# Interface mutations in a minibinder against a LuxR domain-containing response regulator

The target is a bacterial two-component system response regulator containing a LuxR domain.

Target sequence: MPKTKILIADDHRVVIEGIKSTLREYQEFEVAGEALNGREAVKLAESLMPKIVITDISMPDLNGLDTTLQIKKISSDIRIIIYTMYSDREFIIDLFKAGISAYVLKEDPISELILAIKAVNGGGTYFSTMAPTILLRHIKTLEEGNIEENIFKILSLREREVFQLLAEGNSTKNIAHKLCISPKTVESHKYNIMAKLDLESIADLIRLAIRKKIIPL

Starting binder sequence: SLSEKQIKRFKEKLEKAKKDAKDYLTKDELKELEEIQKELVKVLEDPKKNKKAKKKLKKKLAKVAKKYLKHGEKAVLNFIYIMIFTLEAIPDD

In silico complex, binder last:
Amino acid sequence: MPKTKILIADDHRVVIEGIKSTLREYQEFEVAGEALNGREAVKLAESLMPKIVITDISMPDLNGLDTTLQIKKISSDIRIIIYTMYSDREFIIDLFKAGISAYVLKEDPISELILAIKAVNGGGTYFSTMAPTILLRHIKTLEEGNIEENIFKILSLREREVFQLLAEGNSTKNIAHKLCISPKTVESHKYNIMAKLDLESIADLIRLAIRKKIIPL
Amino acid sequence: SLSEKQIKRFKEKLEKAKKDAKDYLTKDELKELEEIQKELVKVLEDPKKNKKAKKKLKKKLAKVAKKYLKHGEKAVLNFIYIMIFTLEAIPDD
Repeated sequence: MPKTKILIADDHRVVIEGIKSTLREYQEFEVAGEALNGREAVKLAESLMPKIVITDISMPDLNGLDTTLQIKKISSDIRIIIYTMYSDREFIIDLFKAGISAYVLKEDPISELILAIKAVNGGGTYFSTMAPTILLRHIKTLEEGNIEENIFKILSLREREVFQLLAEGNSTKNIAHKLCISPKTVESHKYNIMAKLDLESIADLIRLAIRKKIIPL
Repeated sequence: SLSEKQIKRFKEKLEKAKKDAKDYLTKDELKELEEIQKELVKVLEDPKKNKKAKKKLKKKLAKVAKKYLKHGEKAVLNFIYIMIFTLEAIPDD
């Protein structure tokens, strides 16, 4: 029987080596490639055509959601396992819509990832036993409506661009230059962002961006 | 809005998850979850015409999910997760 080819994408070498070490114990699996960022992962997926890609969400350059979307465009048969921190949980619905096969937390025992790989290799879907707060949060969302809103849904595409640049410390003038729009238009977007997110200051905006992992601390 | 490809993929994931959970459910439990799945697929296929049904389904699914939260087998919880995530993926507008 040919080995199942697996591509691992994570910006932390220690995570990649941990997964590889564990997979050496399984004759049916082969780590065909490794990527330290999402762009490299997409390139390798195209050249290697692995059956399974294990990817993190929080990667520089190309995040795990966009990595998933691009790999699925290459081939819908490539199965995606998200292997990520609990702190990245707000992306789970967008990832589910993108067509992931599994979602596993790095905080889970490594045996959960192995179970996920086996289930996905067999054509199934796998969601590890998430911390009870993830499931309870989604139950509350069903009962009460969305209490915590995803900024990607609240803001328009242009507003998200302005939000990112504001969070990175750019002036109105610099943002206008970078986006090829007038400073008056930037101020309009800024006003709308602040109103939509119920923010009173740029300091609040920066704190929100750090909390949502849009910019680093 | 969801594409036809996304809707087909969700329906396939639901069917596979049900098959995996089936042996861990009583006849009555399976019937209950199958009814929720049927309602979910109806809302999934035409959310705009089923706005009231979607609202009622959210309450029903939340109630049912709580039953399995503490003592559900892993395959049953996986089926519950997929139903919840499918419902949350459906736009409100």

All structures and mutational effects described here come from computation, and none has been measured experimentally.

## Helices 3 and 4 of the binder

The first trial, Leu2→Ile + Ile82→Val, is predicted to be harmless but brings no gain, so the starting design remains the parent sequence. Binder position 2, in a loop, loses a marginal contact with target Lys97. On helix 4, Ile82 rests against target Thr125 and Phe127, whereas the shorter valine reaches only Phe127. The binder's Lys13 now meets Thr125, which may compensate.

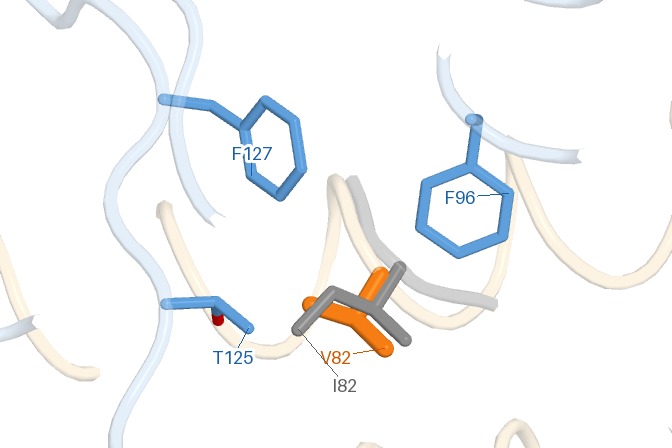
Ile82→Val beside target Phe96, Thr125 and Phe127, with the old side chain gray, the new one orange and target residues blue. The close-ups each come from a single predicted structure, whose polar contacts are dashed; the description keeps to bonds found in a majority of the models.

Ala62→Leu, on helix 3, underperforms in silico and is dropped. The alanine lies against target Leu142 and Glu143, and the leucine against Ile139 and Leu142. Binder Leu61 and Tyr81 lose their respective contacts with target Leu142 and Phe127, suggesting that the added bulk pushes neighboring parts of the interface apart.

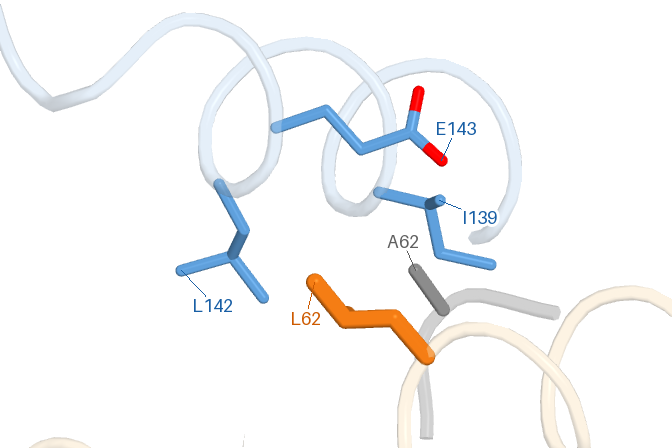
Ala62→Leu beside target Ile139, Leu142 and Glu143.

The pair Ala62→Ile + Ala89→Trp is predicted to be very harmful and is also discarded. Both alanines sit directly against the target, position 62 at Leu142 and Glu143 and position 89 at Lys97. The mutant cannot be placed reliably on the target. Crowding is a plausible cause, but neither mutation can be blamed individually.

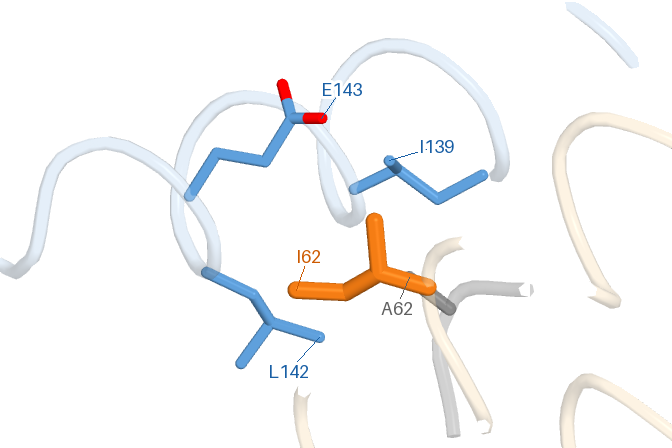
Ala62→Ile with target Ile139, Leu142 and Glu143.

With Arg9→Lys + Glu88→Asn, the design underperforms greatly in silico, and the parent sequence stands. On helix 1, Arg9 hydrogen-bonds to the backbone of target Lys97 and lies against Gly99, while the lysine merely grazes Ser76. On helix 4, the asparagine keeps target Ile93 and reaches Leu142 but lacks the glutamate's hydrogen bond to His138. Either lost bond could contribute.

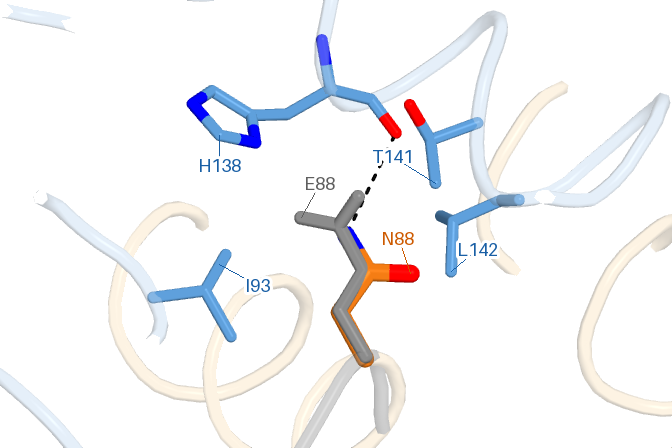
Glu88→Asn among target Ile93, His138, Thr141 and Leu142.

## Helix 1 and the polar edge of helix 3

Phe10→Tyr outperforms the starting design in silico and becomes the parent sequence. The phenylalanine touches target Phe96 and Lys97, whereas the tyrosine touches only Phe96, and binder Gln6 loses its hydrogen bond to the Lys97 backbone. The added hydroxyl has no evident partner, so the contacts do not explain the gain.

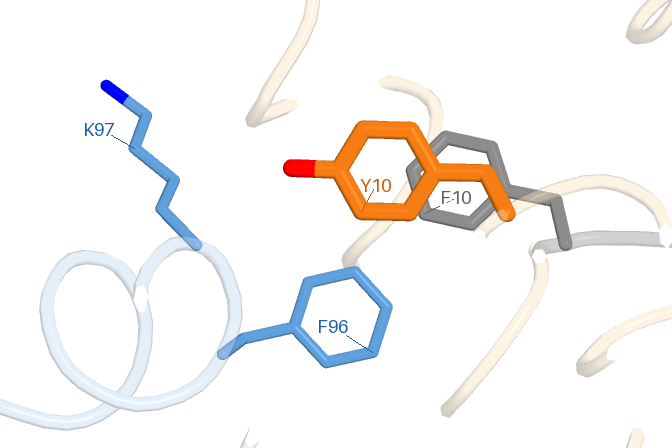
Phe10→Tyr next to target Phe96 and Lys97.

Lys16→Leu + Lys66→Gln is predicted to be strongly harmful and is not retained. Lys16 lies along the target loop at Gly123 and Gly124, which the leucine hardly reaches. On helix 3, the glutamine stays against target Ile139 but replaces a salt bridge to Glu143 with a hydrogen bond. Binder Arg9 also leaves the target's Lys97 backbone and approaches its like-charged Lys72. The cost may arise at either mutated site.

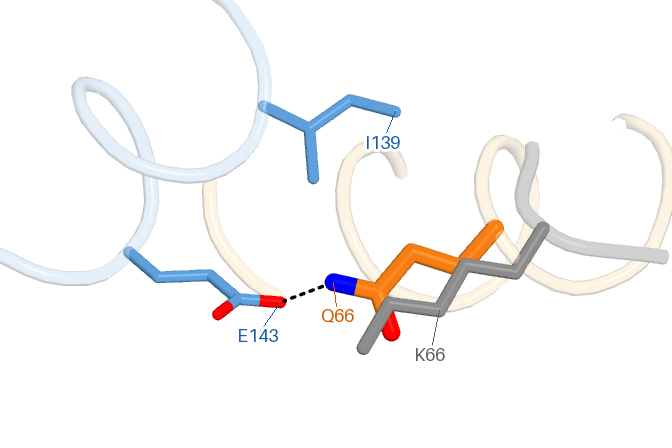
Lys66→Gln with target Ile139 and Glu143.

The single mutation Lys13→Tyr is predicted to be helpful and is carried forward. The lysine hydrogen-bonds to the backbone of target Ile100. Tyrosine preserves that bond, adds others to the Gly99 backbone and to Ser101, and lays its ring against Phe96 and Thr125. This site appears to suit a side chain that covers nonpolar surface while presenting a polar tip. Binder Gln6 also recovers its bond to target Lys97.

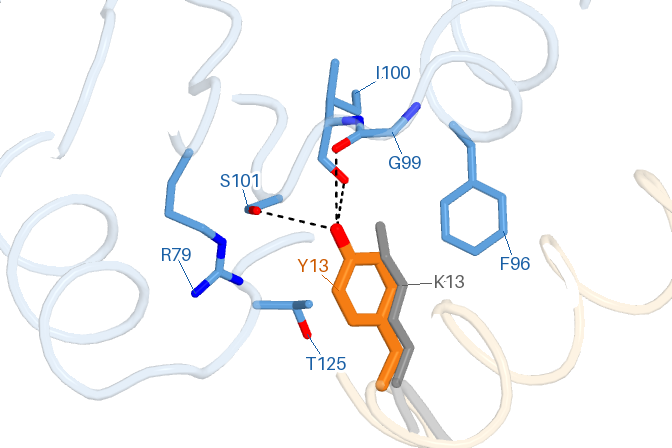
Lys13→Tyr among target Arg79, Phe96, Gly99, Ile100, Ser101 and Thr125.

## The target's Phe127 loop and flanking helices

On helix 3, Lys58→Ile + Leu69→Val makes no appreciable difference in silico, leaving the parent sequence unchanged. Position 58 keeps target Leu142 and adds Glu143. Position 69 keeps target Leu135 and Leu136 while exchanging Ile139 for Pro132. Because binder Leu61 and Ala62 both lose Leu142, the packing seems to be redistributed without being improved.

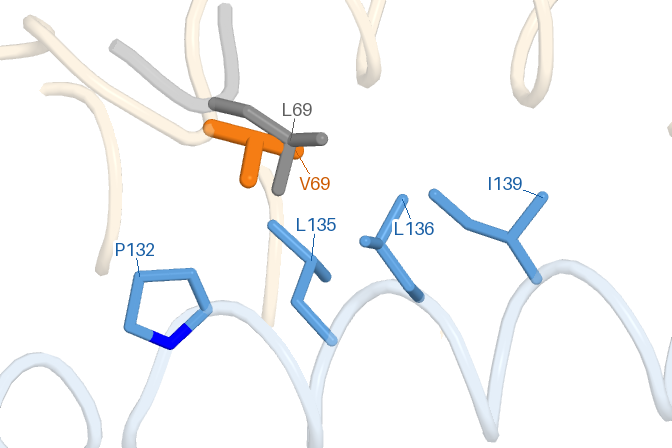
Leu69→Val near target Pro132, Leu135, Leu136 and Ile139.

Ile82→Met underperforms the parent sequence in silico and is set aside. Both side chains touch target Phe96, Thr125 and Phe127, but with methionine present, binder Tyr13 loses Phe96 and its hydrogen bonds to the Gly99 and Ile100 backbone. Positions 13 and 82 share a patch of the target, so the longer chain probably displaces the tyrosine.

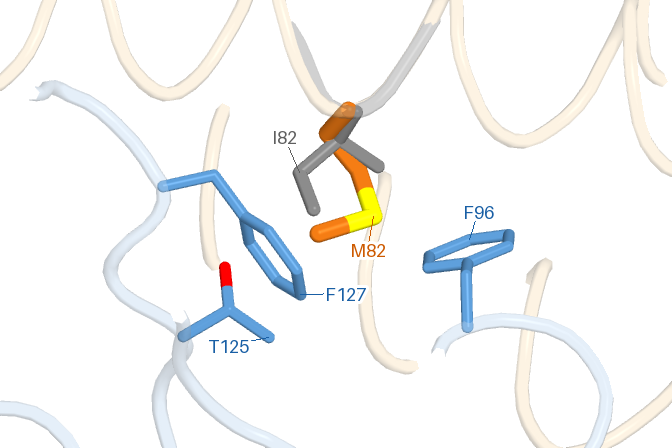
Ile82→Met against target Phe96, Thr125 and Phe127.

For Glu88→Ser the predicted effect is harmful, and the glutamate stays. In the current parent sequence, Glu88 forms a salt bridge with target Arg89, touches Ile93 and hydrogen-bonds to His138. The short, neutral serine retains only Ile93, so the loss could reflect either charge or reach.

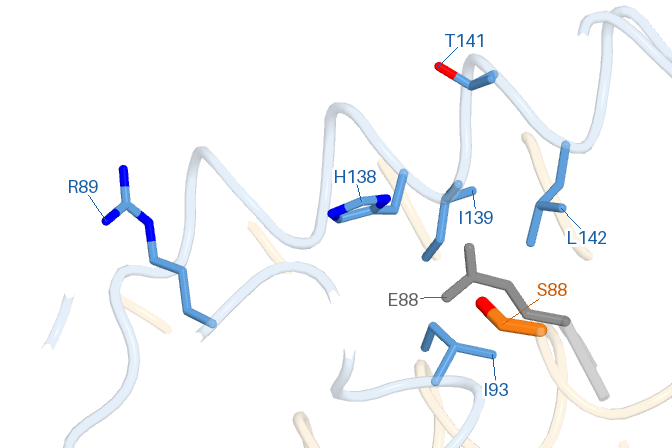
Glu88→Ser with target residues including Arg89, Ile93 and His138.

Glu88→Asp is predicted to be harmless, though with no advantage it is not adopted. Like serine, aspartate keeps target Ile93 and loses His138, but it preserves the salt bridge to Arg89. The comparison suggests that negative charge matters more here than the histidine contact, which also fits the earlier result involving asparagine.

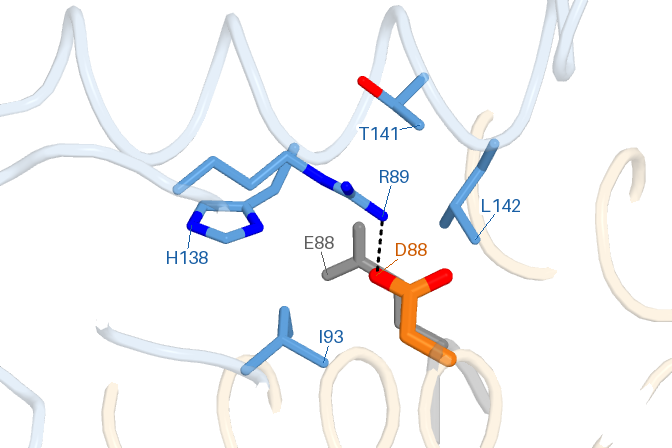
Glu88→Asp with target residues including Arg89, Ile93 and His138.

The helix 4 pair Tyr81→Val + Ala89→Ser outperforms in silico, and both mutations enter the parent sequence. Tyr81 contacts target Phe127, Ser128, Met130 and Leu135 and hydrogen-bonds to the nearby backbone. Valine gives up those bonds and sits against Phe127, Ala131 and Ile134. At binder position 89, serine keeps target Lys97 but loses Phe96.

Helix 3 changes partners as well, with binder Lys58 and Leu61 moving from target Leu142 to His138. A smaller residue at 81 may let the surfaces settle together differently, although its contribution cannot be separated from that of the serine.

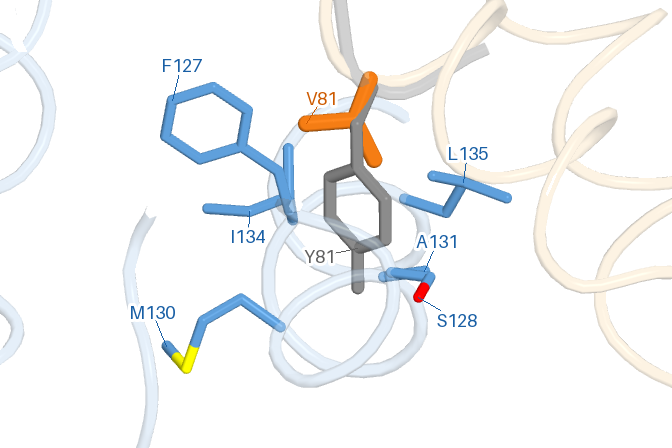
Tyr81→Val among target Phe127, Ser128, Met130, Ala131, Ile134 and Leu135.

Val81→Met underperforms by a wide margin in silico, so valine is kept. Methionine holds target Phe127, Ala131 and Ile134 and adds Met130, yet binder Ile84 loses target Ile134 and Leu135, and binder Leu61 loses His138. A long side chain here seems to gain local contact at its neighbors' expense, as the original tyrosine may have done.

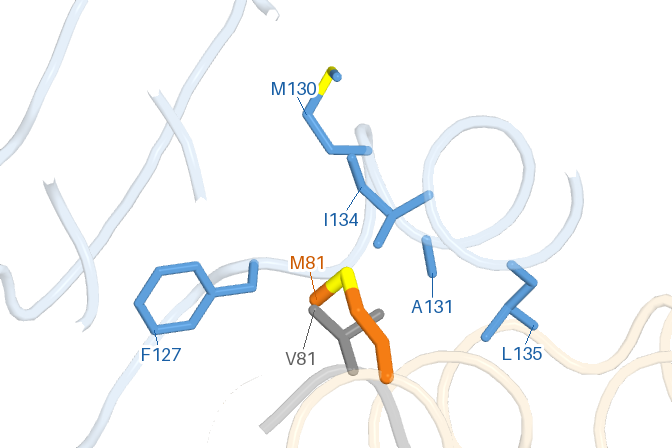
Val81→Met among target Phe127, Met130, Ala131, Ile134 and Leu135.

## Lysines at the rim

Lys16→Arg is neutral in silico, and the parent sequence keeps its lysine. Arginine still lies along target Gly123 and Gly124 and adds hydrogen bonds to the backbone of Gly122 and Gly123. These may be offset by the loss of binder Asn78's bond to the target Thr125 backbone.

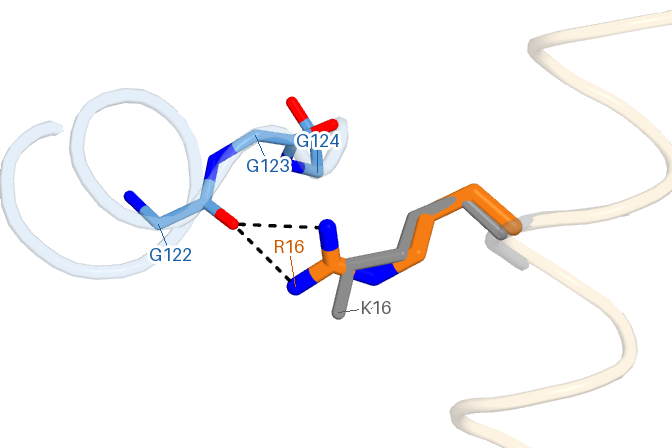
Lys16→Arg beside target Gly122, Gly123 and Gly124.

Lys59→Arg, on helix 3, is predicted to be neither helpful nor harmful and is not carried forward. The lysine rests on target Leu142, which the arginine only brushes. The charge is conserved, and this peripheral contact apparently contributes little.

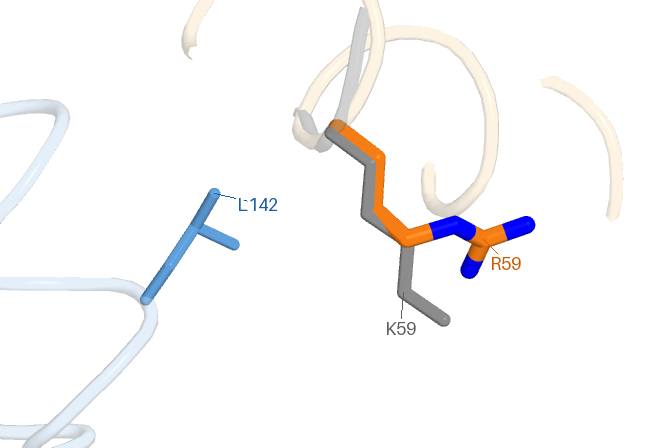
Lys59→Arg next to target Leu142.

With Lys66→Tyr, the design performs about as well as the parent sequence in silico and does not replace it. Both side chains lie against target Ile139, and Lys66 has no salt bridge to Glu143 to lose in this parent. An aromatic ring evidently can stand in for the lysine's aliphatic stem.

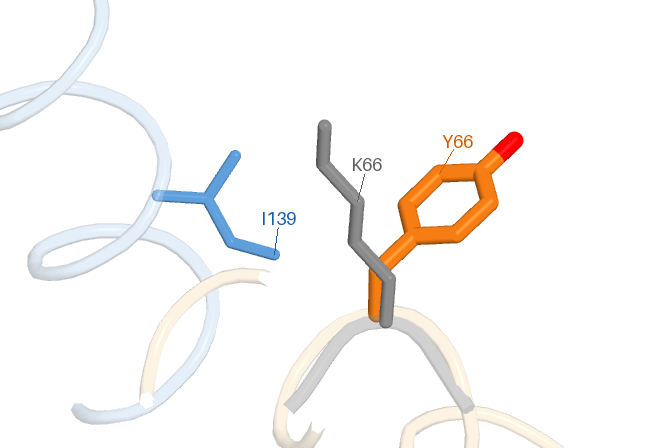
Lys66→Tyr next to target Ile139.

## The interface as a whole

The best design carries Phe10→Tyr + Lys13→Tyr + Tyr81→Val + Ala89→Ser. It far outperforms the starting design in silico, and its interface is predicted with confidence.

Final binder sequence: SLSEKQIKRYKEYLEKAKKDAKDYLTKDELKELEEIQKELVKVLEDPKKNKKAKKKLKKKLAKVAKKYLKHGEKAVLNFIVIMIFTLESIPDD

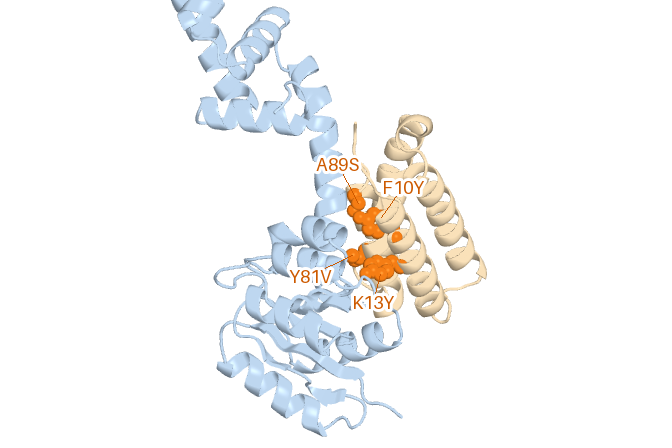
The final complex, with the target pale blue, the binder pale orange and side chains that differ from the start as orange spheres.

The predictions favor a hydrophobic center on binder helix 4. Phe85, never varied, contacts target Ile92, Ile93, Phe96, Phe127 and Ile134, supported by Ile84 and by compact, branched side chains at 81 and 82. On helix 3, Ala65 and Leu69 extend the nonpolar surface around target Leu135. On helix 1, tyrosine is favored at both 10 and 13 against target Phe96, with Tyr13 also hydrogen-bonding to the loop from Gly99 to Ser101.

Around this center, the models favor an acidic residue at binder position 88, which pairs with target Arg137 in the final design and with Arg89 in an earlier parent. They also retain hydrogen bonds from binder Gln6, Arg9 and Asn78 to the target backbone, a salt bridge from Lys74 to target Glu112, and a long basic residue at 16. Binder positions 59 and 66 tolerate some change without predicted benefit.

The predictions argue against methionine at 81 or 82, added bulk at 62 and loss of the charge at 88. Extra size appears useful where it finds new partners, as at 13, and costly where it draws neighboring residues away from the target.